# A minibinder against a DUF3828 domain

A tryptophan, held in a loop beside an aspartate and a glutamine, marks this site on a DUF3828 domain-containing protein from Hyphomicrobiales. Nothing here was measured: structures and effects on binding are all model predictions.

Target sequence: MRRGWLAALAAISLFVLPAQAQKPEPKAFVEAIYKTYLGKNTPGLDLSTRAALDLYFTASLADLIEKDAKEAEKLQEAPLLNGDPFVDGQDWEITDPVVTIQESAGDRATATATFKNFGKTVTVRLALVLTPNGWRVDDIFWSEGNLRGLYKPPQ

Starting binder: MYYNLLKSEEQKKLYREVFKALYKDKKKFKERREKFSFYYLIALLVEKFWEEKGKISSYEEIVKELIPYLREKLKGIKDYEDLRKLIKEVK

A model of the two together, with the target as the first chain:
Amino acid sequence: MRRGWLAALAAISLFVLPAQAQKPEPKAFVEAIYKTYLGKNTPGLDLSTRAALDLYFTASLADLIEKDAKEAEKLQEAPLLNGDPFVDGQDWEITDPVVTIQESAGDRATATATFKNFGKTVTVRLALVLTPNGWRVDDIFWSEGNLRGLYKPPQ
Amino acid sequence: MYYNLLKSEEQKKLYREVFKALYKDKKKFKERREKFSFYYLIALLVEKFWEEKGKISSYEEIVKELIPYLREKLKGIKDYEDLRKLIKEVK
Repeated sequence: MRRGWLAALAAISLFVLPAQAQKPEPKAFVEAIYKTYLGKNTPGLDLSTRAALDLYFTASLADLIEKDAKEAEKLQEAPLLNGDPFVDGQDWEITDPVVTIQESAGDRATATATFKNFGKTVTVRLALVLTPNGWRVDDIFWSEGNLRGLYKPPQ
Repeated sequence: MYYNLLKSEEQKKLYREVFKALYKDKKKFKERREKFSFYYLIALLVEKFWEEKGKISSYEEIVKELIPYLREKLKGIKDYEDLRKLIKEVK
């Protein structure tokens, strides 16, 4: 009696499936983000706590965003990041998001998100890093400037 | 335009004074999206002020002219829906 299911067990690579399900590919990671903005009156990502920031950003970028928010609250000011970085805006109604991976090498990738905001086409580029906990955003580039650039001194 | 209000040291200084003066109005809006809409409305109103009365940069002009103008425009704004309506009117 030959055990064809023994060969199928070896071919299934059971040792990888559970880990793969917990660490989505870089494209899927970005797509899940933009899904939270899709449609009318959507809240987008909840980025109000450090725990929430750590789900989406690298630790170093989360540090910068958190410090900005805490300083602004202490001083009763607007933070430097005074709009949503994923939609490059302070108001949104998002349709037709398309995510592409431009470059991918080892633990780094670059994604482009193109979508309509109130019918106008917007393009955002995301620098991605693979961490032990999955993919994270390490920077976001807009038509003018970038997220990390908000926190650098003026030249 | 979203990040322009914090681009130069002069703009940072201006909006720091504005948001301090409007702290009670800002506090009404706790959700991220509401806060962003508030920031957007203020930027639009400052631009409107400049179109009508000229650019300002001194602390005295901010306190004496700009802040009273903003407070008058914000009269009756109670919630996010009021914010959205005024944004559409000013745009």

Each trial makes replacements in the incumbent, the best binder so far, and is compared with it. Joint replacements share the credit or blame.

## Helices 1 and 2

What follows from Y23R in binder helix 1, with F36Y and Y39H in helix 2? The variant ranks far lower and has no reliable pose. Binder Tyr23 ordinarily touches target Gln76, Phe36 lies against the target's Asn82 to Asp84, Gln90 and Trp92, and Tyr39 meets its Ala78, Pro79 and Asn82. Any of this packing could be disturbed.

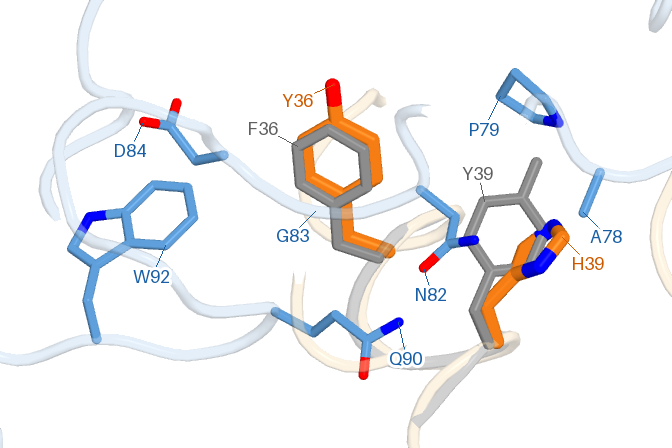
F36Y and Y39H, overlaid on the earlier pose near target Pro79, Asn82 and Trp92, with old side chains gray, new ones orange and target residues blue. Throughout, dashed lines are the polar contacts of just the one model drawn; the text counts only contacts that most of the models share.

How do F19W, R32L and F36L fare in the same helices? Predicted affinity decreases sharply, and the binder cannot be placed with confidence. Leucine cannot reproduce binder Arg32's salt bridge to target Asp84 or its hydrogen bond to the target's Leu45 backbone. Position 36 also loses its ring, while position 19, beside target Ala78, gains bulk.

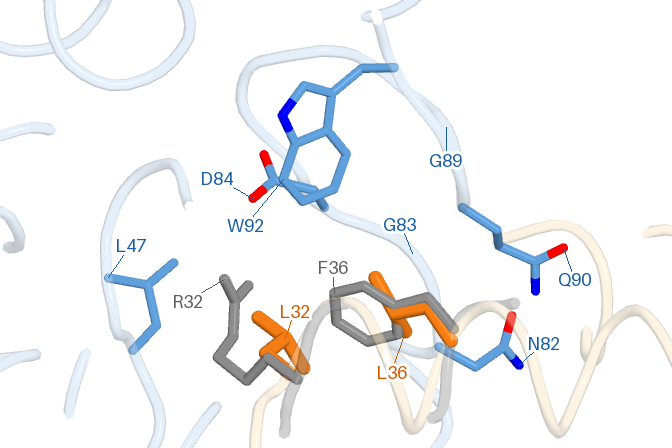
F36L and R32L near target Leu47, Asp84 and Trp92.

What about Y23T, K26G and R33T? This is a poorer predicted binder. Binder Thr33 touches target Pro43 and Trp92, but lacks the arginine's salt bridge to Asp91 and hydrogen bonds to the Thr42 and Trp92 backbones. Binder Gly26 drops a hydrogen bond to the target's Glu77 backbone, while Thr23 still reaches Gln76. Shorter side chains probably forfeit useful polar contacts.

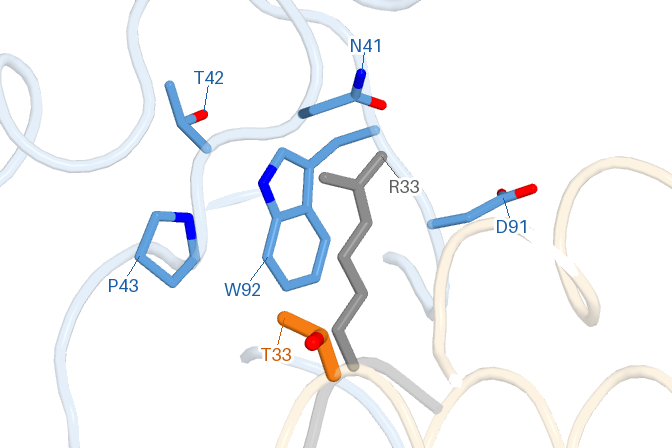
R33T near target Thr42, Asp91 and Trp92.

Suppose R32F and R33A accompany Y80Q, in helix 4? The calculation strongly disfavors them and yields no dependable pose. Binder Tyr80 only grazes target Asp91, so the likelier cost is removing the positive charges paired with target Asp84 and Asp91.

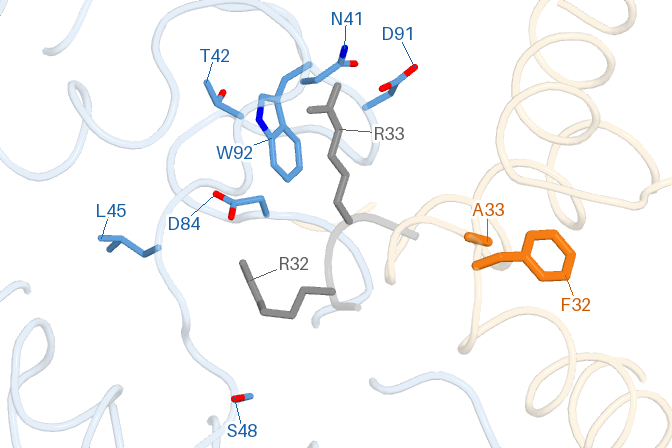
R33A and R32F, overlaid on the earlier pose near target Asp84, Asp91 and Trp92.

## The N-terminal loop and helix 2

What happens with Y2V in the N-terminal loop, F36Y, and R84K in helix 4? Predicted affinity increases greatly, making this the incumbent. The pose shifts: binder position 2 leaves target Asp88 to Gln90 and hydrogen-bonds through its backbone to Asn82, while binder Met1 settles against target Leu81 to Gly83. Binder Tyr36 keeps the phenylalanine's partners, and Lys84 loses the salt bridge to target Asp91. The reseated loop may explain the gain. F36Y also appeared in the first trial, so its companions evidently matter.

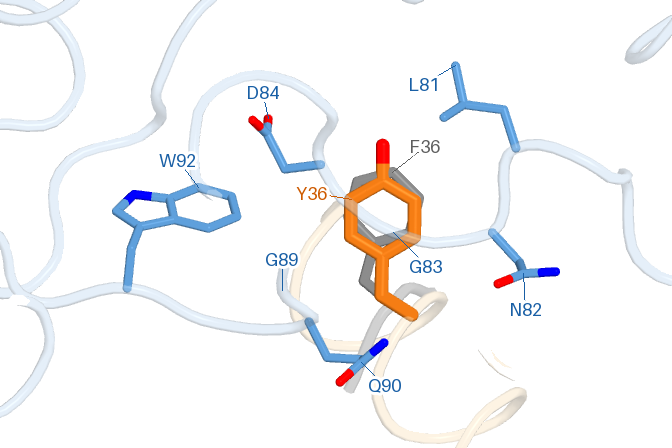
F36Y near target Asn82, Asp84, Gln90 and Trp92.

Where do L14I in helix 1, and S37L and Y40E in helix 2, leave the design? It ranks higher and becomes the incumbent. Binder Ser37 only brushed target Gln90, whereas the larger leucine packs against Asp91, and binder Lys84 now forms a salt bridge with that aspartate. Both changes plausibly help. Binder Glu40 retains contact with target Gln90, and position 14 has no stable contact either way.

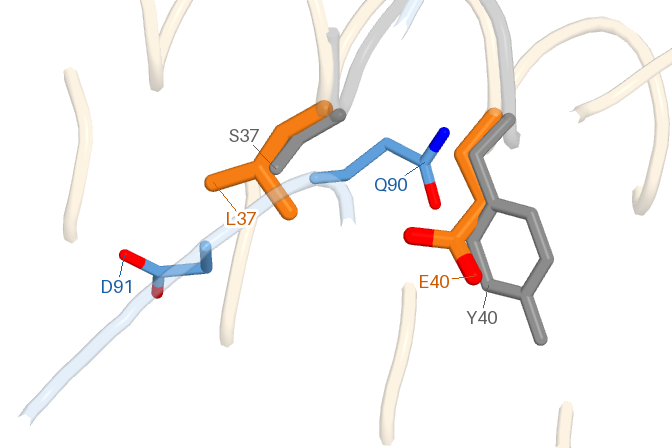
S37L and Y40E near target Gln90 and Asp91.

How does helix 2 respond to R33E, Y39F and E40Y? The result is a much poorer predicted binder, with an uncertain pose. Binder Glu33 puts a negative charge where arginine paired with target Asp91, suggesting repulsion. Position 39, by target Pro79, also loses its hydroxyl, and position 40 regains its original tyrosine.

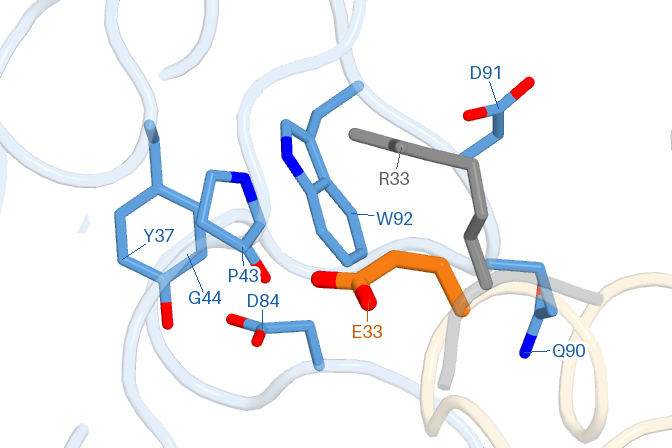
R33E, overlaid on the earlier pose near target Asp91 and Trp92.

What do M1Y, R16L and Y36F do? They rank far lower. Binder Met1 lay against target Leu81 to Gly83 and Trp142, but tyrosine merely skims Asp88, Gly89 and Trp142. Binder Leu16 still touches target Glu77, and Phe36 keeps the tyrosine's partners. The flexible methionine may fit better than a rigid ring, though the lost charge and hydroxyl could also count.

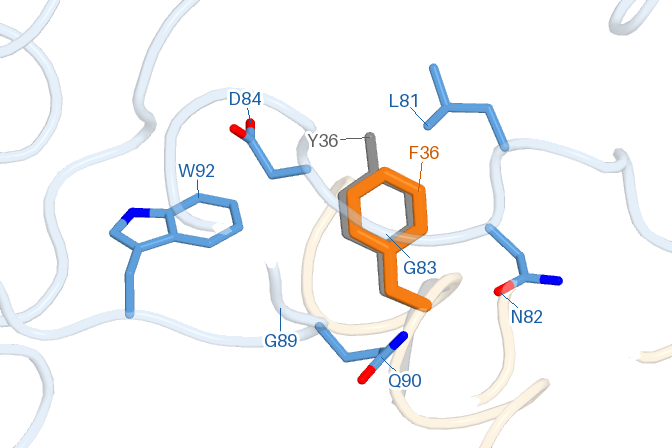
Y36F near target Asn82, Asp84, Gln90 and Trp92.

What comes of V2T, R32E and Y36T? Predicted affinity decreases steeply, and the pose moves. Binder Glu32 touches target Ser48 in place of Leu45, Leu47 and Asp84, as charge repulsion would suggest. Binder Thr36 hydrogen-bonds to the target's Gln90 backbone but no longer reaches Asp84 or Trp92, and Thr2 trades target Asn82 for Trp142.

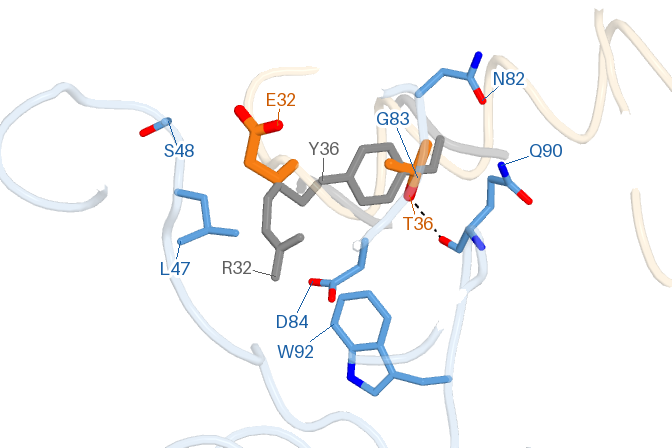
Y36T and R32E near target Ser48, Asp84, Gln90 and Trp92.

And R33W, Y36N and E40T, all in helix 2? The calculation heavily disfavors them, leaving the pose unresolved. Binder Trp33 cannot form a salt bridge with target Asp91, Asn36 offers less surface to target Trp92, and Thr40 has less reach toward target Gln90. Each could contribute.

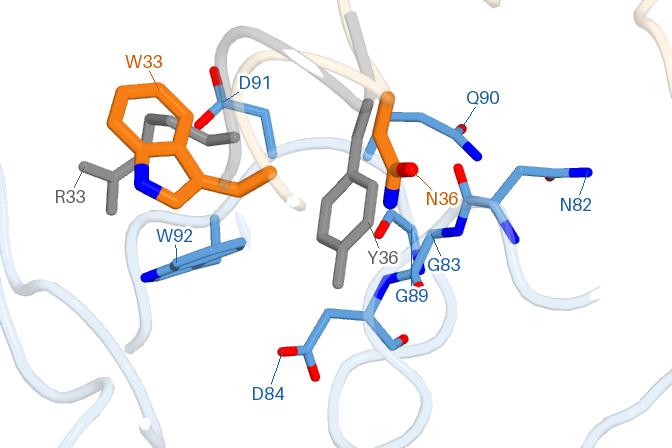
Y36N and R33W, overlaid on the earlier pose near target Gln90, Asp91 and Trp92.

What is the effect of R16V, R32A and Y39K? This variant ranks much lower, without a trustworthy pose. Binder Ala32 has neither the length nor the charge to engage target Leu45 and Asp84. The binder also gives up the ring beside target Pro79 and the arginine beside Glu77, so the cause remains open.

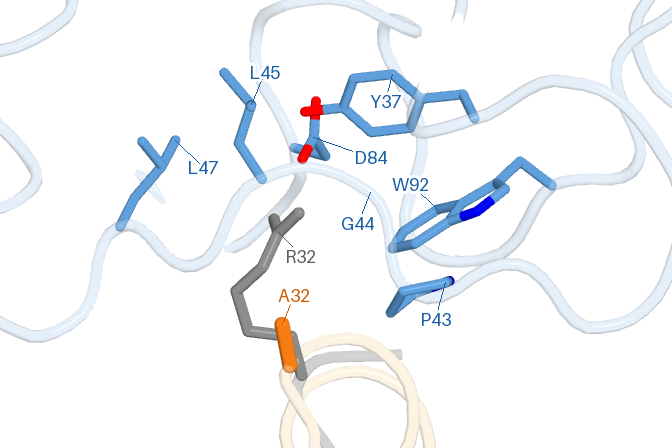
R32A near target Leu45, Leu47 and Asp84.

## Helix 1 and the flanking contacts

How do Y3Q, F19Y and R33K compare? They make a better predicted binder, the new incumbent. Binder Tyr3 simply rested on target Leu80, while glutamine hydrogen-bonds to that residue's backbone and to Asn82. Binder Tyr19 stays against target Gln76 to Ala78, and Lys33 preserves the arginine's contacts with Thr42, Asp91 and Trp92. Binder Asn4 and Tyr23 gain hydrogen bonds to target Glu144 and Glu73, respectively. These added polar contacts may account for the improvement.

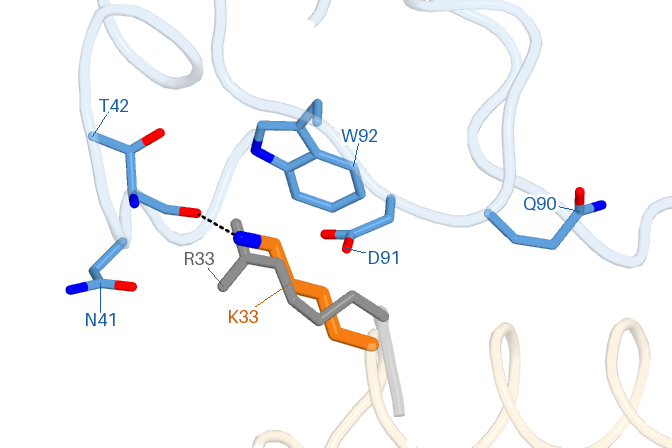
R33K near target Thr42, Asp91 and Trp92.

What if R16L, Y23F and Y80N come together? Predicted affinity decreases markedly, and no convincing pose emerges. Binder Phe23 lacks the hydroxyl that bonded to target Glu73, and Asn80 may be too short to keep the hydrogen bond Tyr80 now makes to target Asp91. Binder Leu16 removes a positive charge beside target Glu77.

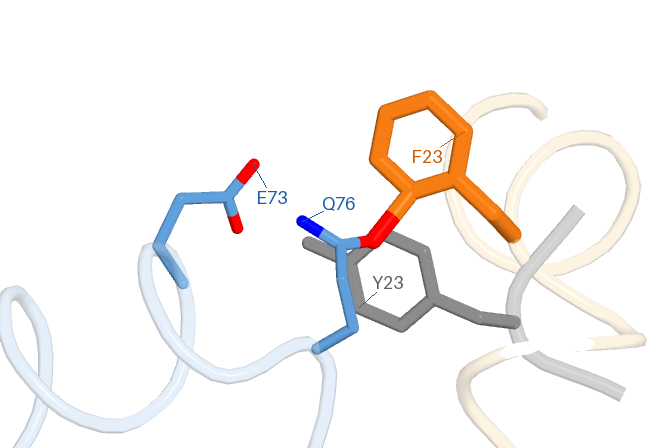
Y23F near target Glu73 and Gln76.

How do V2Y, Y36D and, in helix 4, E81F turn out? They are strongly disfavored by the calculation, with no secure placement. Binder Asp36 exchanges a broad ring for a negative charge near target Asp84, probably a poor match. Binder Tyr2 may disturb the loop's hold on target Asn82, whereas Glu81 had little contact with target Asn41 to lose.

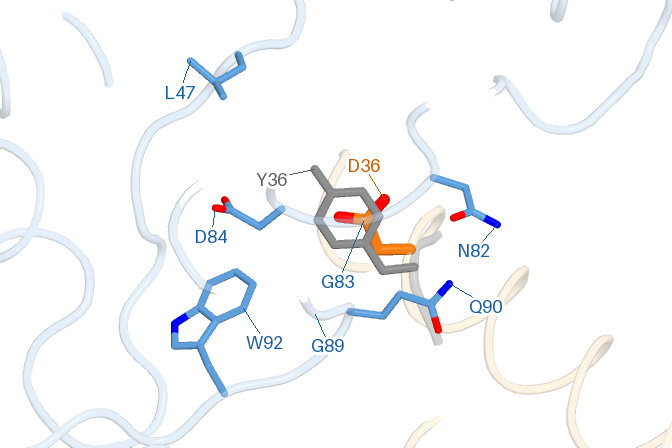
Y36D near target Asp84, Gln90 and Trp92.

What results from R16T, Y23T and K84F? The design ranks far lower. The binder's threonines still touch target Glu77 and Gln76, but position 23 loses its hydrogen bond to target Glu73, and position 84 its salt bridge to Asp91. Binder Met1 also leaves target Leu81 to Gly83. Packing alone seems not to make up for the polar contacts.

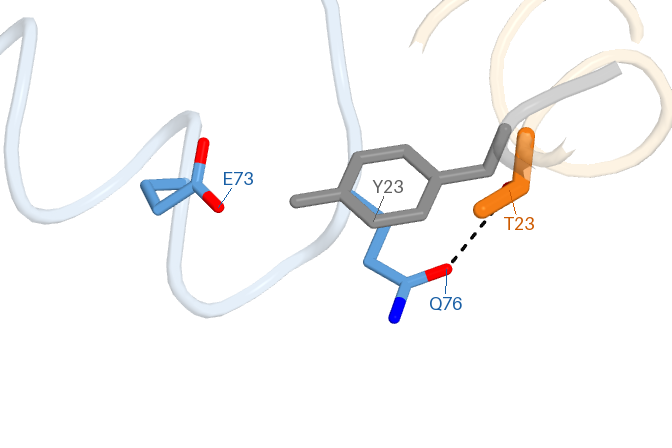
Y23T near target Glu73 and Gln76.

Where do V2I, K20E and K26I lead? They give a far poorer predicted binder. Binder Ile2 leaves target Asn82 for Gly83, Asp88, Trp142 and Leu150, with a backbone hydrogen bond to Asp88. Binder Lys20 formed a salt bridge with target Glu77, but glutamate only grazes Gln76, and Ile26 loses a faint contact with target Glu73. The charge reversal may outweigh the new packing.

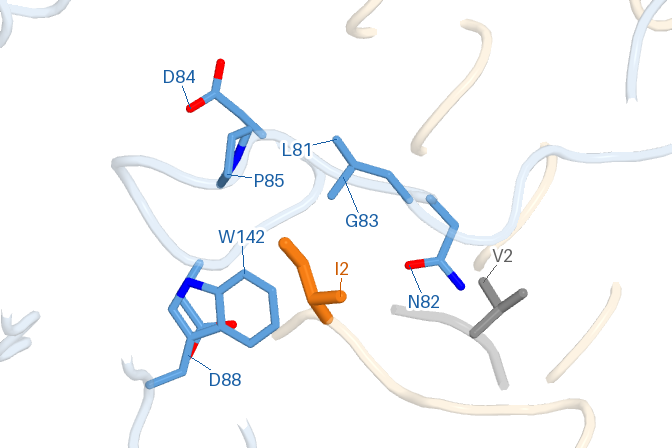
V2I near target Asn82, Asp88 and Trp142, with the old binder overlaid on the new pose.

What happens with Y19H, Y23M and L37I? Predicted affinity decreases substantially. Binder His19 keeps target Ala78 but loses Gln76 and Glu77, and Met23 touches target Gln76 without bonding to Glu73. Binder Ile37 retains target Gln90 and Asp91, while Met1 slips from Leu81 to Gly83. Helix 1's reduced hold is a plausible cause.

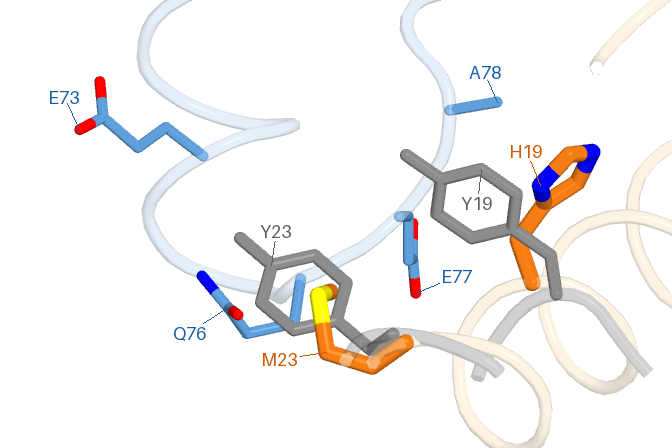
Y19H and Y23M near target Glu73, Gln76, Glu77 and Ala78.

## What the target wants

The best design carries Y2V, Y3Q, L14I, F19Y, R33K, F36Y, S37L, Y40E and R84K. It ranks far higher than the start, and its interface is predicted with confidence.

Final binder: MVQNLLKSEEQKKIYREVYKALYKDKKKFKERKEKYLFYELIALLVEKFWEEKGKISSYEEIVKELIPYLREKLKGIKDYEDLKKLIKEVK

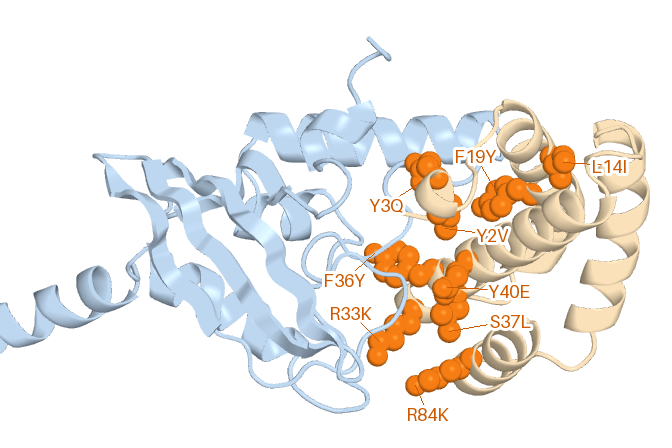
The final complex, with the target pale blue, the binder pale orange and side chains that differ from the start as orange spheres.

The predictions favor long, positive side chains facing the target's acids: binder Arg32 at Asp84, lysine or arginine at binder position 33 by Asp91, and binder Lys20 at Glu77. Binder position 36 suits an aromatic ring spanning target Asn82 to Asp84, Gln90 and Trp92, with Leu37 packing alongside. Binder tyrosines at 19 and 39 cover target Gln76 to Pro79, while those at 23 and 80 hydrogen-bond to Glu73 and Asp91. In the binder's N-terminal loop, the favored combination is flexible Met1, compact Val2 and polar Gln3, gathered around target Asn82.

Although no replacement was tested alone, the calculations argue against acidic residues at binder positions 20, 32, 33 and 36, removing the positive charge at 16, 32 or 33, giving up the ring at 36, and replacing the tyrosines at 23, 39 or 80.